The target is a predicted nuclease of the RNase H fold, a HicB family protein from Eubacteriales, and the sequence used here may be just one domain of it. Its binding site spans a helix near the N terminus, a later helix, and neighboring strands and loops.

Target sequence: MSVLRKQINKSLNSLPEDKLQIIYNHIKAIELSTPVTRRYNVLLEWNDDDDAGFTVTVPSLPGCISQGDTRDEALDNIKEAIECYLQANVIYGENIPDSDKYLGINWVEVTV

The starting design is a 75-residue minibinder that meets this site with its first two helices.

Starting sequence: RKSKSRRRRVKEAAKRQKEMKKLVKLYKELLQTGADDEEKEEFAKEILNFRDLPIDEQEDVVDELEELIKEVKER

Predicted starting complex, target first:
């Protein structure tokens, strides 16, 4: 552990809670301004009922979901939803999940 | 039946993501404003359990934080 890191830790231990919140906000500002690239597989499902359109989910990001009338719109929306999901993880001090390995899903028709 | 229940869950999740998106934007704005320590601490208290709130309460929190940010920017 570096001398600077030891000194920062010592100072943090002596601060009252309201001052720690100020420090936390500064750390989050730095983290949110640091670019991070991640890749996640998404699942597109077409719905042909009254609300016809695409629903998109992200298996690696539970609860991350979007919709769109077209495939392109739905992909744009899930990209924005993923960005927000990951920024929320940063704010709450949670890990940003690792990028997925590419997964290809294909449709094969057979008649027996 | 499963189709209707799944559609409702998808719509509810989309609403929650919309409110979370607003919260994230407001937090980033707060970090850029001249908000004082008390205002930042108040915002942090609202953020702490936001994800666990019912959707109508999330909407109320977002409305309150939007007003706080507006007031900070106006001075």
């Amino acid at each position: 552990m570096s001398v600077l890191r030891k000194q920062i830790n010592k100072s943090l231990n002596s601060l009252p809670e309201d001052k720690l919140q100020i420090i936390y906000n500064h750390i989050k500002a730095i983290e949110l301004s640091t670019p991070v690239t991640r890749r996640y597989n998404v699942l597109l499902e077409w719905n042909d009922d009254d609300d016809a359109g695409f629903t998109v989910t992200v298996p690696s990001l539970p609860g991350c979901i979007s919709q769109g009338d077209t495939r392109d719109e739905a992909l744009d929306n899930i990209k924005e939803a993923i960005e927000c999901y990951l920024q929320a993880n940063v704010i709450y001090g949670e890990n940003i999940p690792d990028s997925d390995k590419y997964l290809g899903i294909n449709w094969v028709e057979v008649t027996v | 039946r499963k189709s209707k229940s799944r559609r409702r869950r998808v719509k509810e999740a989309a609403k929650r993501q919309k409110e979370m998106k607003k919260l994230v934007k407001l937090y980033k704005e707060l970090l850029q404003t001249g908000a004082d320590d008390e205002e930042k601490e108040e915002f942090a208290k609202e953020i702490l359990n936001f994800r666990d709130l019912p959707i109508d309460e999330q909407e109320d929190v977002v409305d309150e934080l939007e007003e706080l940010i507006k007031e900070v920017k106006e001075r």

All structures and binding outcomes here come from computation, not from measurement. Each round edits the template, meaning the best design so far, and is compared with it. Target residues are always labeled as such, and all others belong to the binder.

## Round 1: Gln17Met

Gln17, in helix 1, hydrogen bonds to the backbone of target Ile65. The edit comes out ahead in the prediction and enters the template. Methionine gives up that bond and settles against target Ala81, Cys84 and Tyr85, which suggests that covering this largely nonpolar patch is worth more.

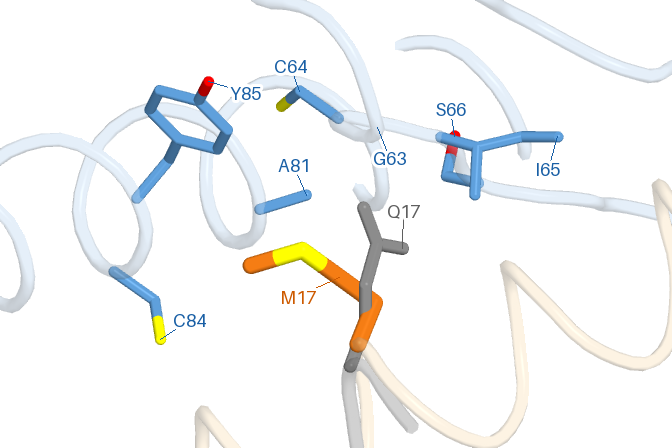
Gln17Met near target Ile65, Ala81, Cys84 and Tyr85, with the old side chain in gray, the new one in orange and target residues in blue. In every panel, a dashed line is a polar contact in that particular model; the description keeps to bonds found in a majority of the models.

## Round 2: Val24Leu + Lys28Thr

In helix 1, Val24 nestles among target Cys84, Gln87, Ala88 and Ile91, while Lys28 grazes target Leu32 and Gln87. The pair is predicted to be severely damaging and is dropped. No reliable binding pose emerges. Leucine may fit valine's niche poorly, but the threonine could also be responsible.

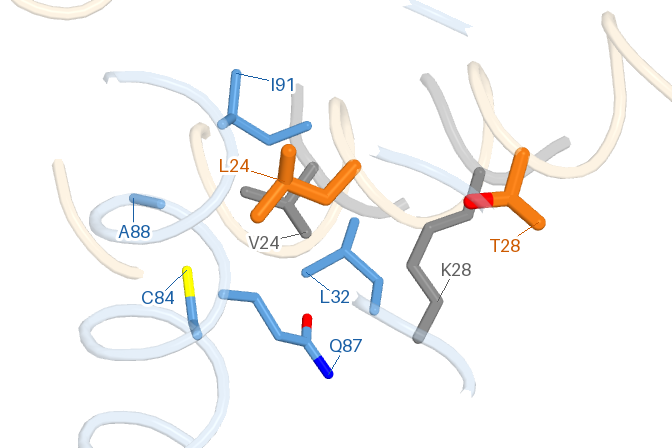
Val24Leu + Lys28Thr with target Leu32, Cys84, Gln87, Ala88 and Ile91.

## Round 3: Val24Ala + Leu31Ala

Val24 is edited again, now with Leu31, which rests on target Asn25 and Ala29. This variant comes out behind in the prediction and is discarded. Ala24 retains only target Gln87, and Ala31 just brushes target His26 and Ala29. Shortening both side chains probably leaves too much nonpolar surface uncovered.

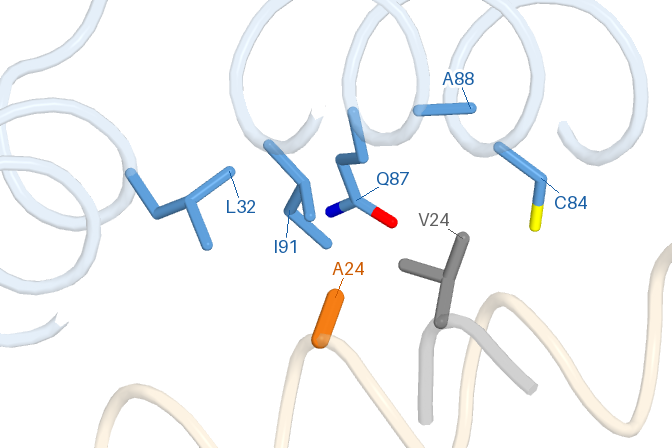
Val24Ala with target Cys84, Gln87, Ala88 and Ile91.

## Round 4: Asp37Trp + Arg51Met

In helix 2, Asp37 touches target Ile22. Arg51 lies against target Tyr92, hydrogen bonds to target Asn89 and forms a salt bridge with target Glu94. The edits are expected to reduce affinity, so the template stays. The pose is too uncertain to interpret, though methionine cannot make a salt bridge and tryptophan needs far more room than aspartate.

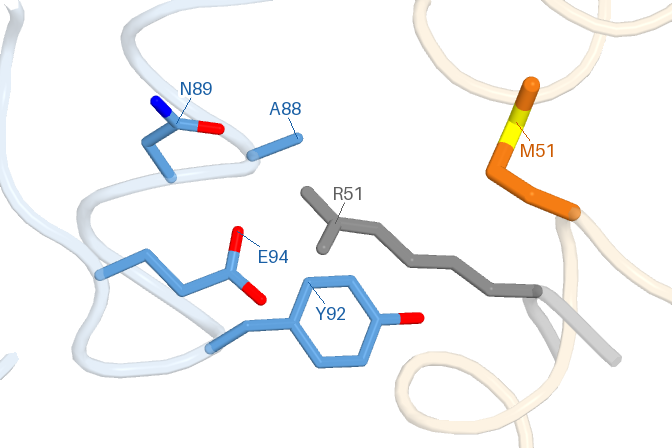
Arg51Met, laid onto the earlier design's pose, with target Asn89, Tyr92 and Glu94.

## Round 5: Ala14Leu + Ile47Phe

Ala14, in helix 1, scarcely reaches target Ile65 and Gln67. Ile47, in helix 2, contacts target Tyr92 and hydrogen bonds to it through the binder backbone. The combination is computed to be favorable, and both edits are kept. Leu14 spreads over target Ile65, Ser66 and Gln67, while Phe47 preserves the backbone bond and adds target Ile91. Either larger side chain may help by filling spare space.

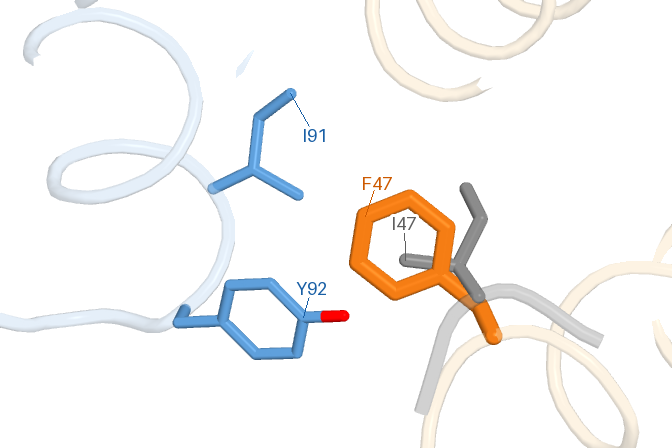
Ile47Phe beside target Ile91 and Tyr92.

## Round 6: Arg6His + Glu41Lys

Arg6, in helix 1, forms a salt bridge with target Glu45, and Glu41, in helix 2, sits near the like charge of target Asp18. The pair is predicted to be tolerated, with no real gain, and is not adopted. His6 loses the bridge, and Lys41 only skims target Asp18 and Gln21. Relief of repulsion may offset the loss, or neither change may matter much.

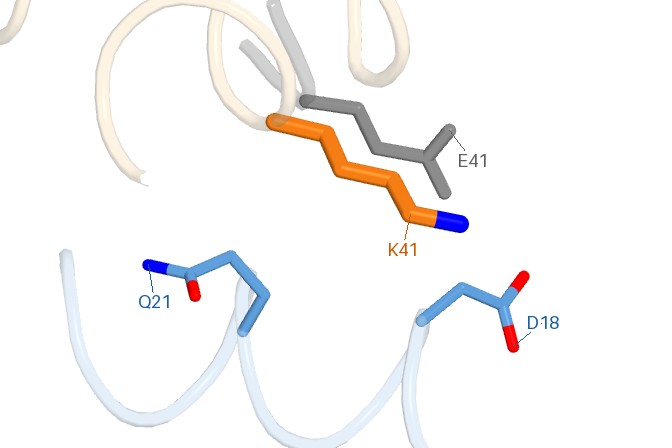
Glu41Lys near target Asp18 and Gln21.

## Round 7: Tyr27Phe

Tyr27, in helix 1, hydrogen bonds to target Asn25 and leans on target Lys28, Leu32 and Ile91. Predicted binding is essentially unchanged, and tyrosine stays. Phenylalanine keeps the ring contacts without the hydrogen bond, so the hydroxyl seems dispensable.

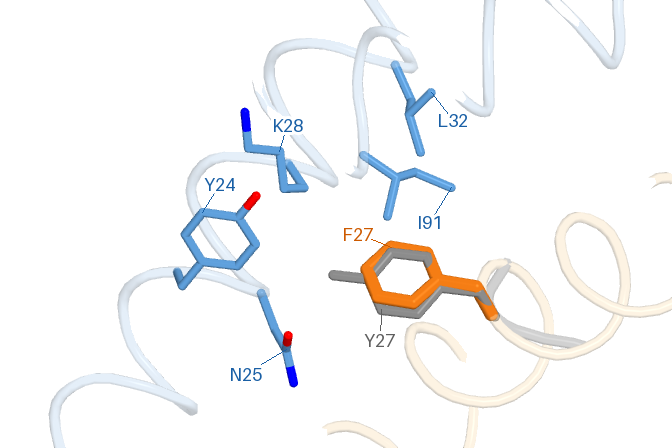
Tyr27Phe among target Asn25, Lys28, Leu32 and Ile91.

## Round 8: Leu23Phe + Tyr27Ser

Leu23, in helix 1, lightly touches target Tyr92, and Tyr27 holds the contacts just described. Together the edits are predicted to diminish binding and are set aside. Phe23 presses against target Tyr92, but Ser27 keeps only a faint contact with target Ile91. Losing the ring at 27 is a plausible cost, although Phe23 may contribute.

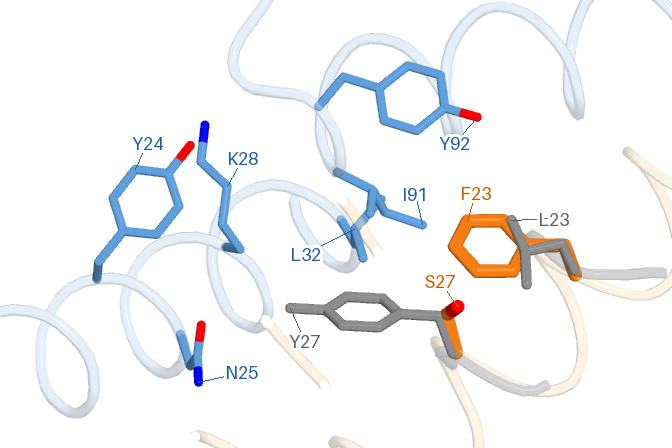
Tyr27Ser + Leu23Phe with target Asn25, Lys28, Leu32, Ile91 and Tyr92.

## Round 9: Leu14Phe

Leu14 covers target Ile65, Ser66 and Gln67. This edit is computed to be unfavorable, and leucine remains. Phenylalanine touches the same residues, while the salt bridge from Lys11 to target Asp51 disappears. The rigid ring may sit less comfortably on this strand.

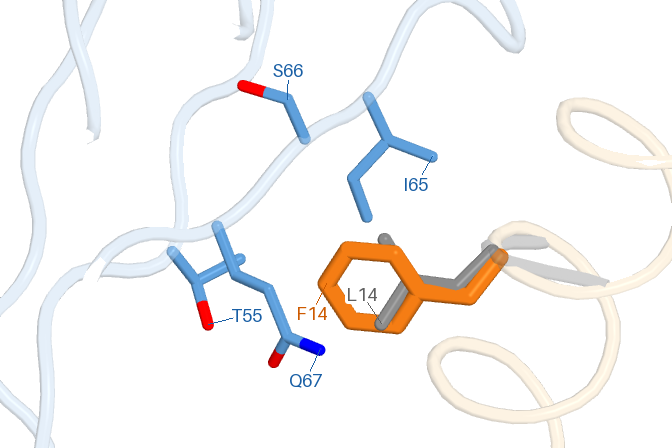
Leu14Phe against target Ile65, Ser66 and Gln67.

## Round 10: Met20Phe + Val24Met + Glu41Lys

Met20, in helix 1, contacts target Ala88, Val24 occupies its niche a turn away, and Glu41 is near target Asp18. The variant falls far behind in the prediction and is dropped. It has no dependable pose. Since Lys41 appeared in a neutral pair earlier, crowding from the larger residues at 20 and 24 is the likelier cause.

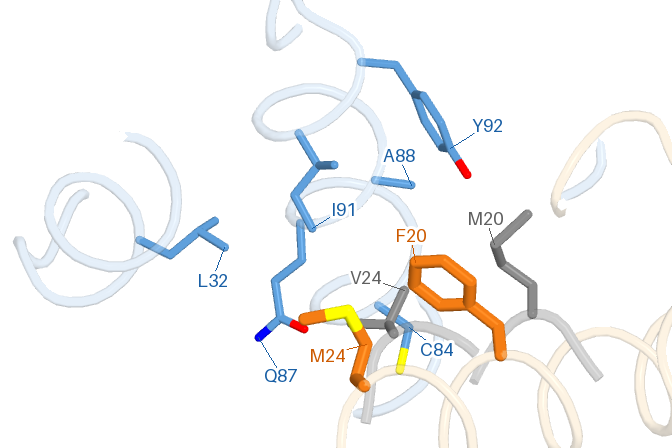
Val24Met + Met20Phe with target Cys84, Gln87, Ala88, Ile91 and Tyr92.

## Round 11: Arg6Lys + Leu14Glu + Glu41Arg

Arg6 pairs with target Glu45, Leu14 lies across the strand at target Ile65, and Glu41 neighbors target Asp18. Affinity is expected to fall sharply, so none of the edits is kept. Lys6 preserves the salt bridge, Arg41 touches target Asp18, and Glu14 hydrogen bonds to target Gln67 but loses target Ser66. Placing a charge against target Ile65 may cost more than the new bond returns.

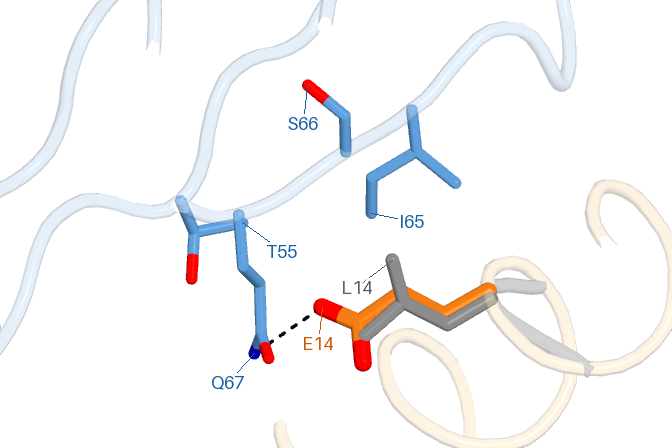
Leu14Glu with target Ile65, Ser66 and Gln67.

## Round 12: Leu23Gln + Lys40Leu + Arg51Gln

Leu23 grazes target Tyr92, and Lys40, in helix 2, grazes target Asn25. Arg51 engages target Tyr92 and Glu94. The set is computed to be strongly unfavorable and is discarded. Gln23 and Leu40 remain marginal contacts, while Gln51 keeps target Tyr92 but loses the salt bridge to target Glu94. That loss is a likely contributor.

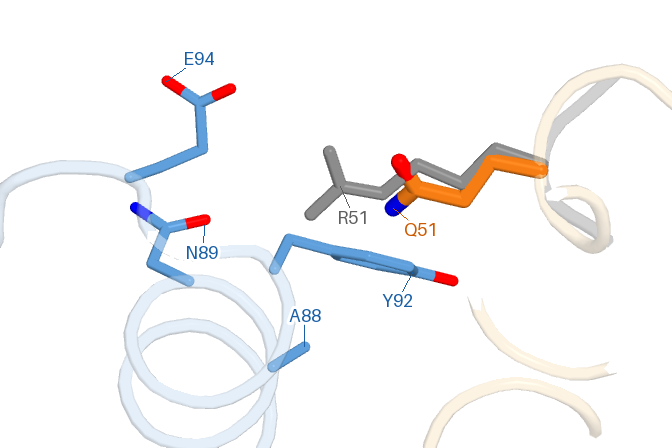
Arg51Gln near target Tyr92 and Glu94.

## Round 13: Lys40Trp

Lys40 makes only glancing contact with target Asn25. The edit is predicted to boost binding and joins the template. Tryptophan lies against that asparagine, and its broad ring probably covers surface that lysine left open. The gain comes despite lost contacts elsewhere, including Tyr27's hydrogen bond to target Asn25 and Lys11's salt bridge to target Asp51.

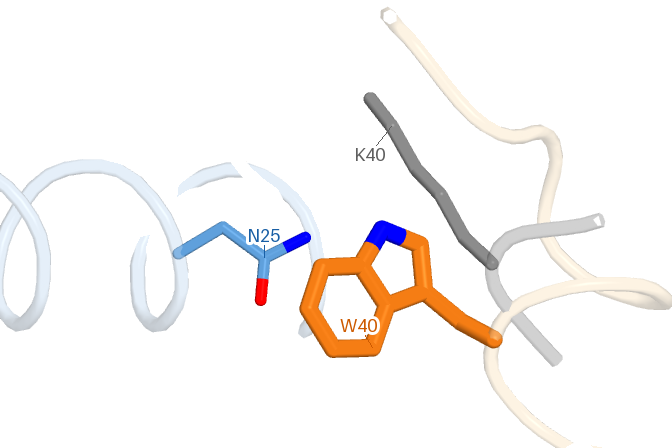
Lys40Trp beside target Asn25.

## Round 14: Leu31Lys + Leu48His

Leu31 rests on target Asn25 and Ala29, and Leu48, in helix 2, is just within reach of target Tyr92. The prediction puts this pair far behind, and the template stands. Lys31 keeps only target Ala29, His48 remains peripheral, and Lys21 loses its salt bridge to target Glu80. Replacing nonpolar leucines with polar residues may weaken the interface or the binder's own packing.

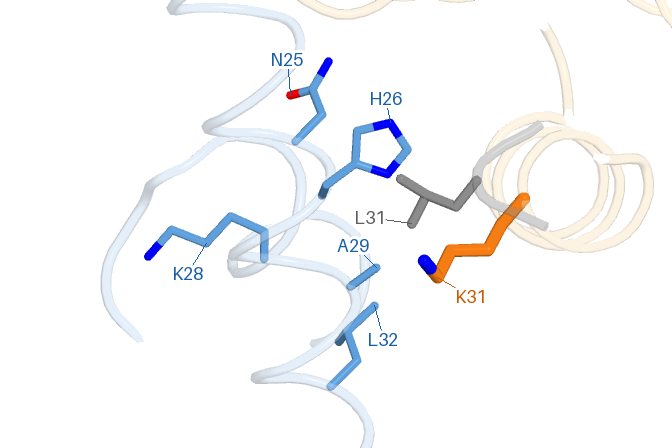
Leu31Lys near target Asn25 and Ala29.

## Round 15: Arg6Glu + Ala13Leu + Arg51Ile

Arg6 and Arg51 form salt bridges with target Glu45 and Glu94 respectively, and Ala13, in helix 1, touches target Ile65. These edits are predicted to be highly damaging and are dropped. No trustworthy pose is found. Neither salt bridge can survive, and Glu6 may repel target Glu45, but the individual effects cannot be separated.

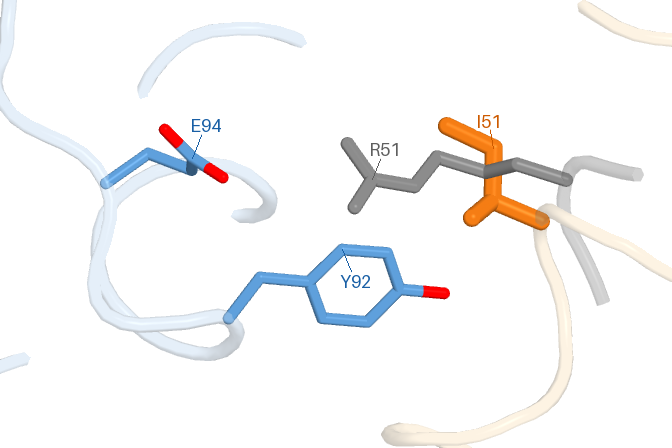
Arg51Ile with target Tyr92 and Glu94.

## Round 16: Val24Ile + Asp37Glu + Leu48Pro

In the current template, Val24 contacts target Gln87, Ala88 and Ile91, Asp37 brushes target Asp18, and Leu48 brushes target Tyr92. The variant is expected to reduce affinity and is not kept. Ile24 adds target Cys84, Glu37 lies against target Asp18, and Pro48 stays marginal. Like charges in contact, or proline distorting helix 2, could outweigh any added packing.

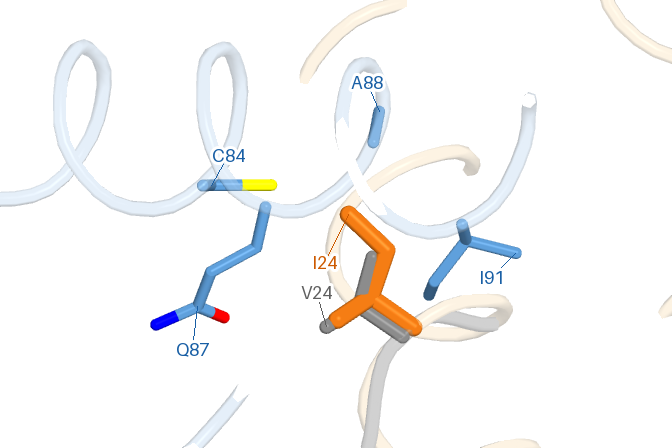
Val24Ile among target Cys84, Gln87, Ala88 and Ile91.

## Round 17: Met20Leu + Lys21Phe + Asp37Ala

Met20 now touches target Ala88 and Tyr92. Lys21 contacts target Cys84 and forms a salt bridge with target Glu80, while Asp37 is close to target Asp18. The trio is predicted to be advantageous and becomes the template. Leu20 sits on target Cys84 and Ala88, Phe21 covers target Glu80, Ala81 and Cys84, and Ala37 meets target Asp18 and Gln21. Broader nonpolar contact and removal of an acid near another acid may both help, though no edit can be credited alone.

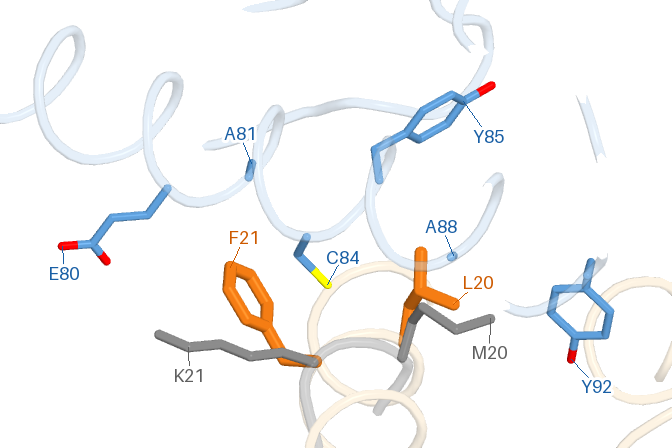
Lys21Phe + Met20Leu with target Glu80, Ala81, Cys84, Ala88 and Tyr92.

## Round 18: Arg7Lys + Leu23Phe

Arg7, in helix 1, forms a salt bridge with target Asp49, and Leu23 now rests firmly on target Tyr92. The pair comes out behind in the prediction and is set aside. Both new residues keep those interactions, so the contacts do not explain the decline.

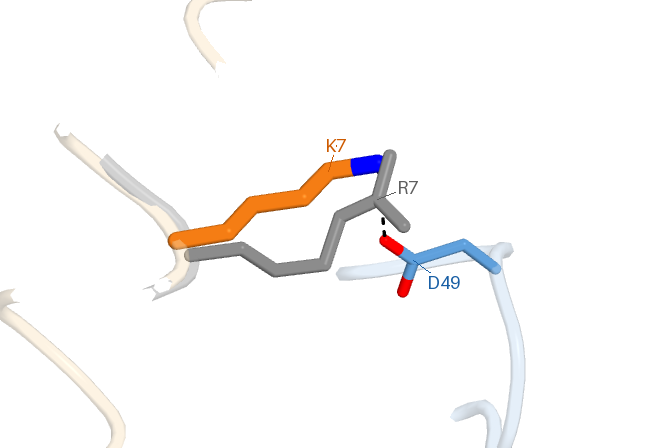
Arg7Lys beside target Asp49.

## Round 19: Leu23Phe

Leu23, lying against target Tyr92, is now edited alone. The change is predicted to diminish binding, and leucine stays. Phenylalanine still meets target Tyr92, leaving no clear explanation in the contacts. This edit could by itself account for the declines in rounds 8 and 18.

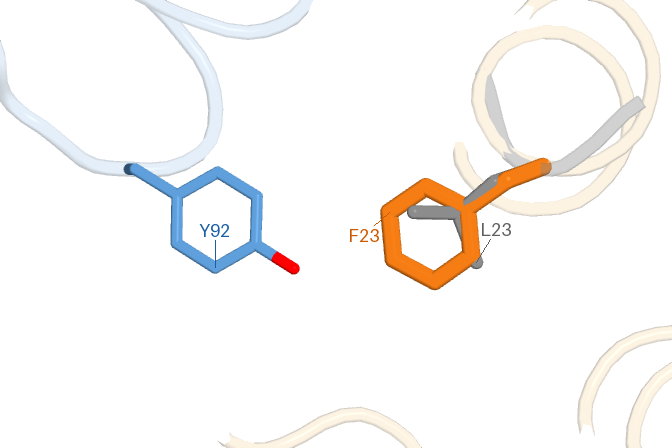
Leu23Phe against target Tyr92.

## The resulting design

The best design is the template from round 17, carrying Ala14Leu + Gln17Met + Met20Leu + Lys21Phe + Asp37Ala + Lys40Trp + Ile47Phe. It comes out far ahead of the starting design in the prediction, with a confidently modelled interface.

Final sequence: RKSKSRRRRVKEALKRMKELFKLVKLYKELLQTGADAEEWEEFAKEFLNFRDLPIDEQEDVVDELEELIKEVKER

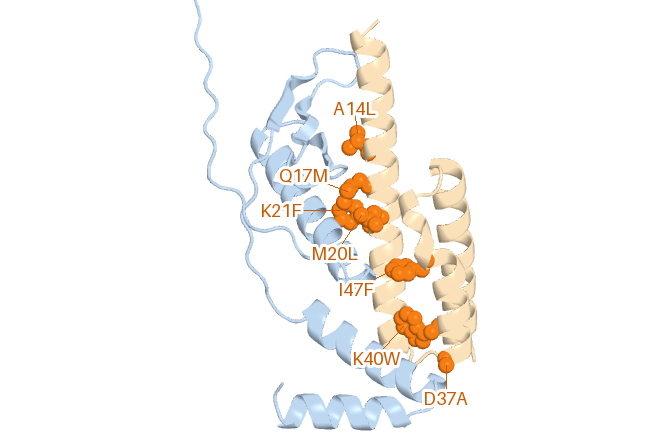
The final complex, with the target in pale blue, the binder in pale orange and side chains that differ from the start as orange spheres.

## What this target wants

The predictions favor a nonpolar face on helix 1. Leu14 covers the strand around target Ile65, while Met17, Leu20, Phe21 and Val24 follow the target helix from Glu80 to Ile91. Tyrosine or phenylalanine serves at 27, with leucine at 31. On helix 2, they favor a small, uncharged Ala37 near target Asp18, a broad Trp40 against target Asn25, and Phe47 beside target Ile91 and Tyr92. Of these substitutions, only Met17 and Trp40 show a predicted gain in isolation.

At the edges, arginines 6, 7 and 51 pair with target Glu45, Asp49 and Glu94. Every variant replacing Arg51 or Val24 fares worse in the prediction, although each also carries other edits.

The predictions disfavor phenylalanine at 14 or 23, so extra bulk helps only in particular places. Less directly, they argue against a charge at 14, a small or charged residue at 31, serine at 27 and proline within helix 2.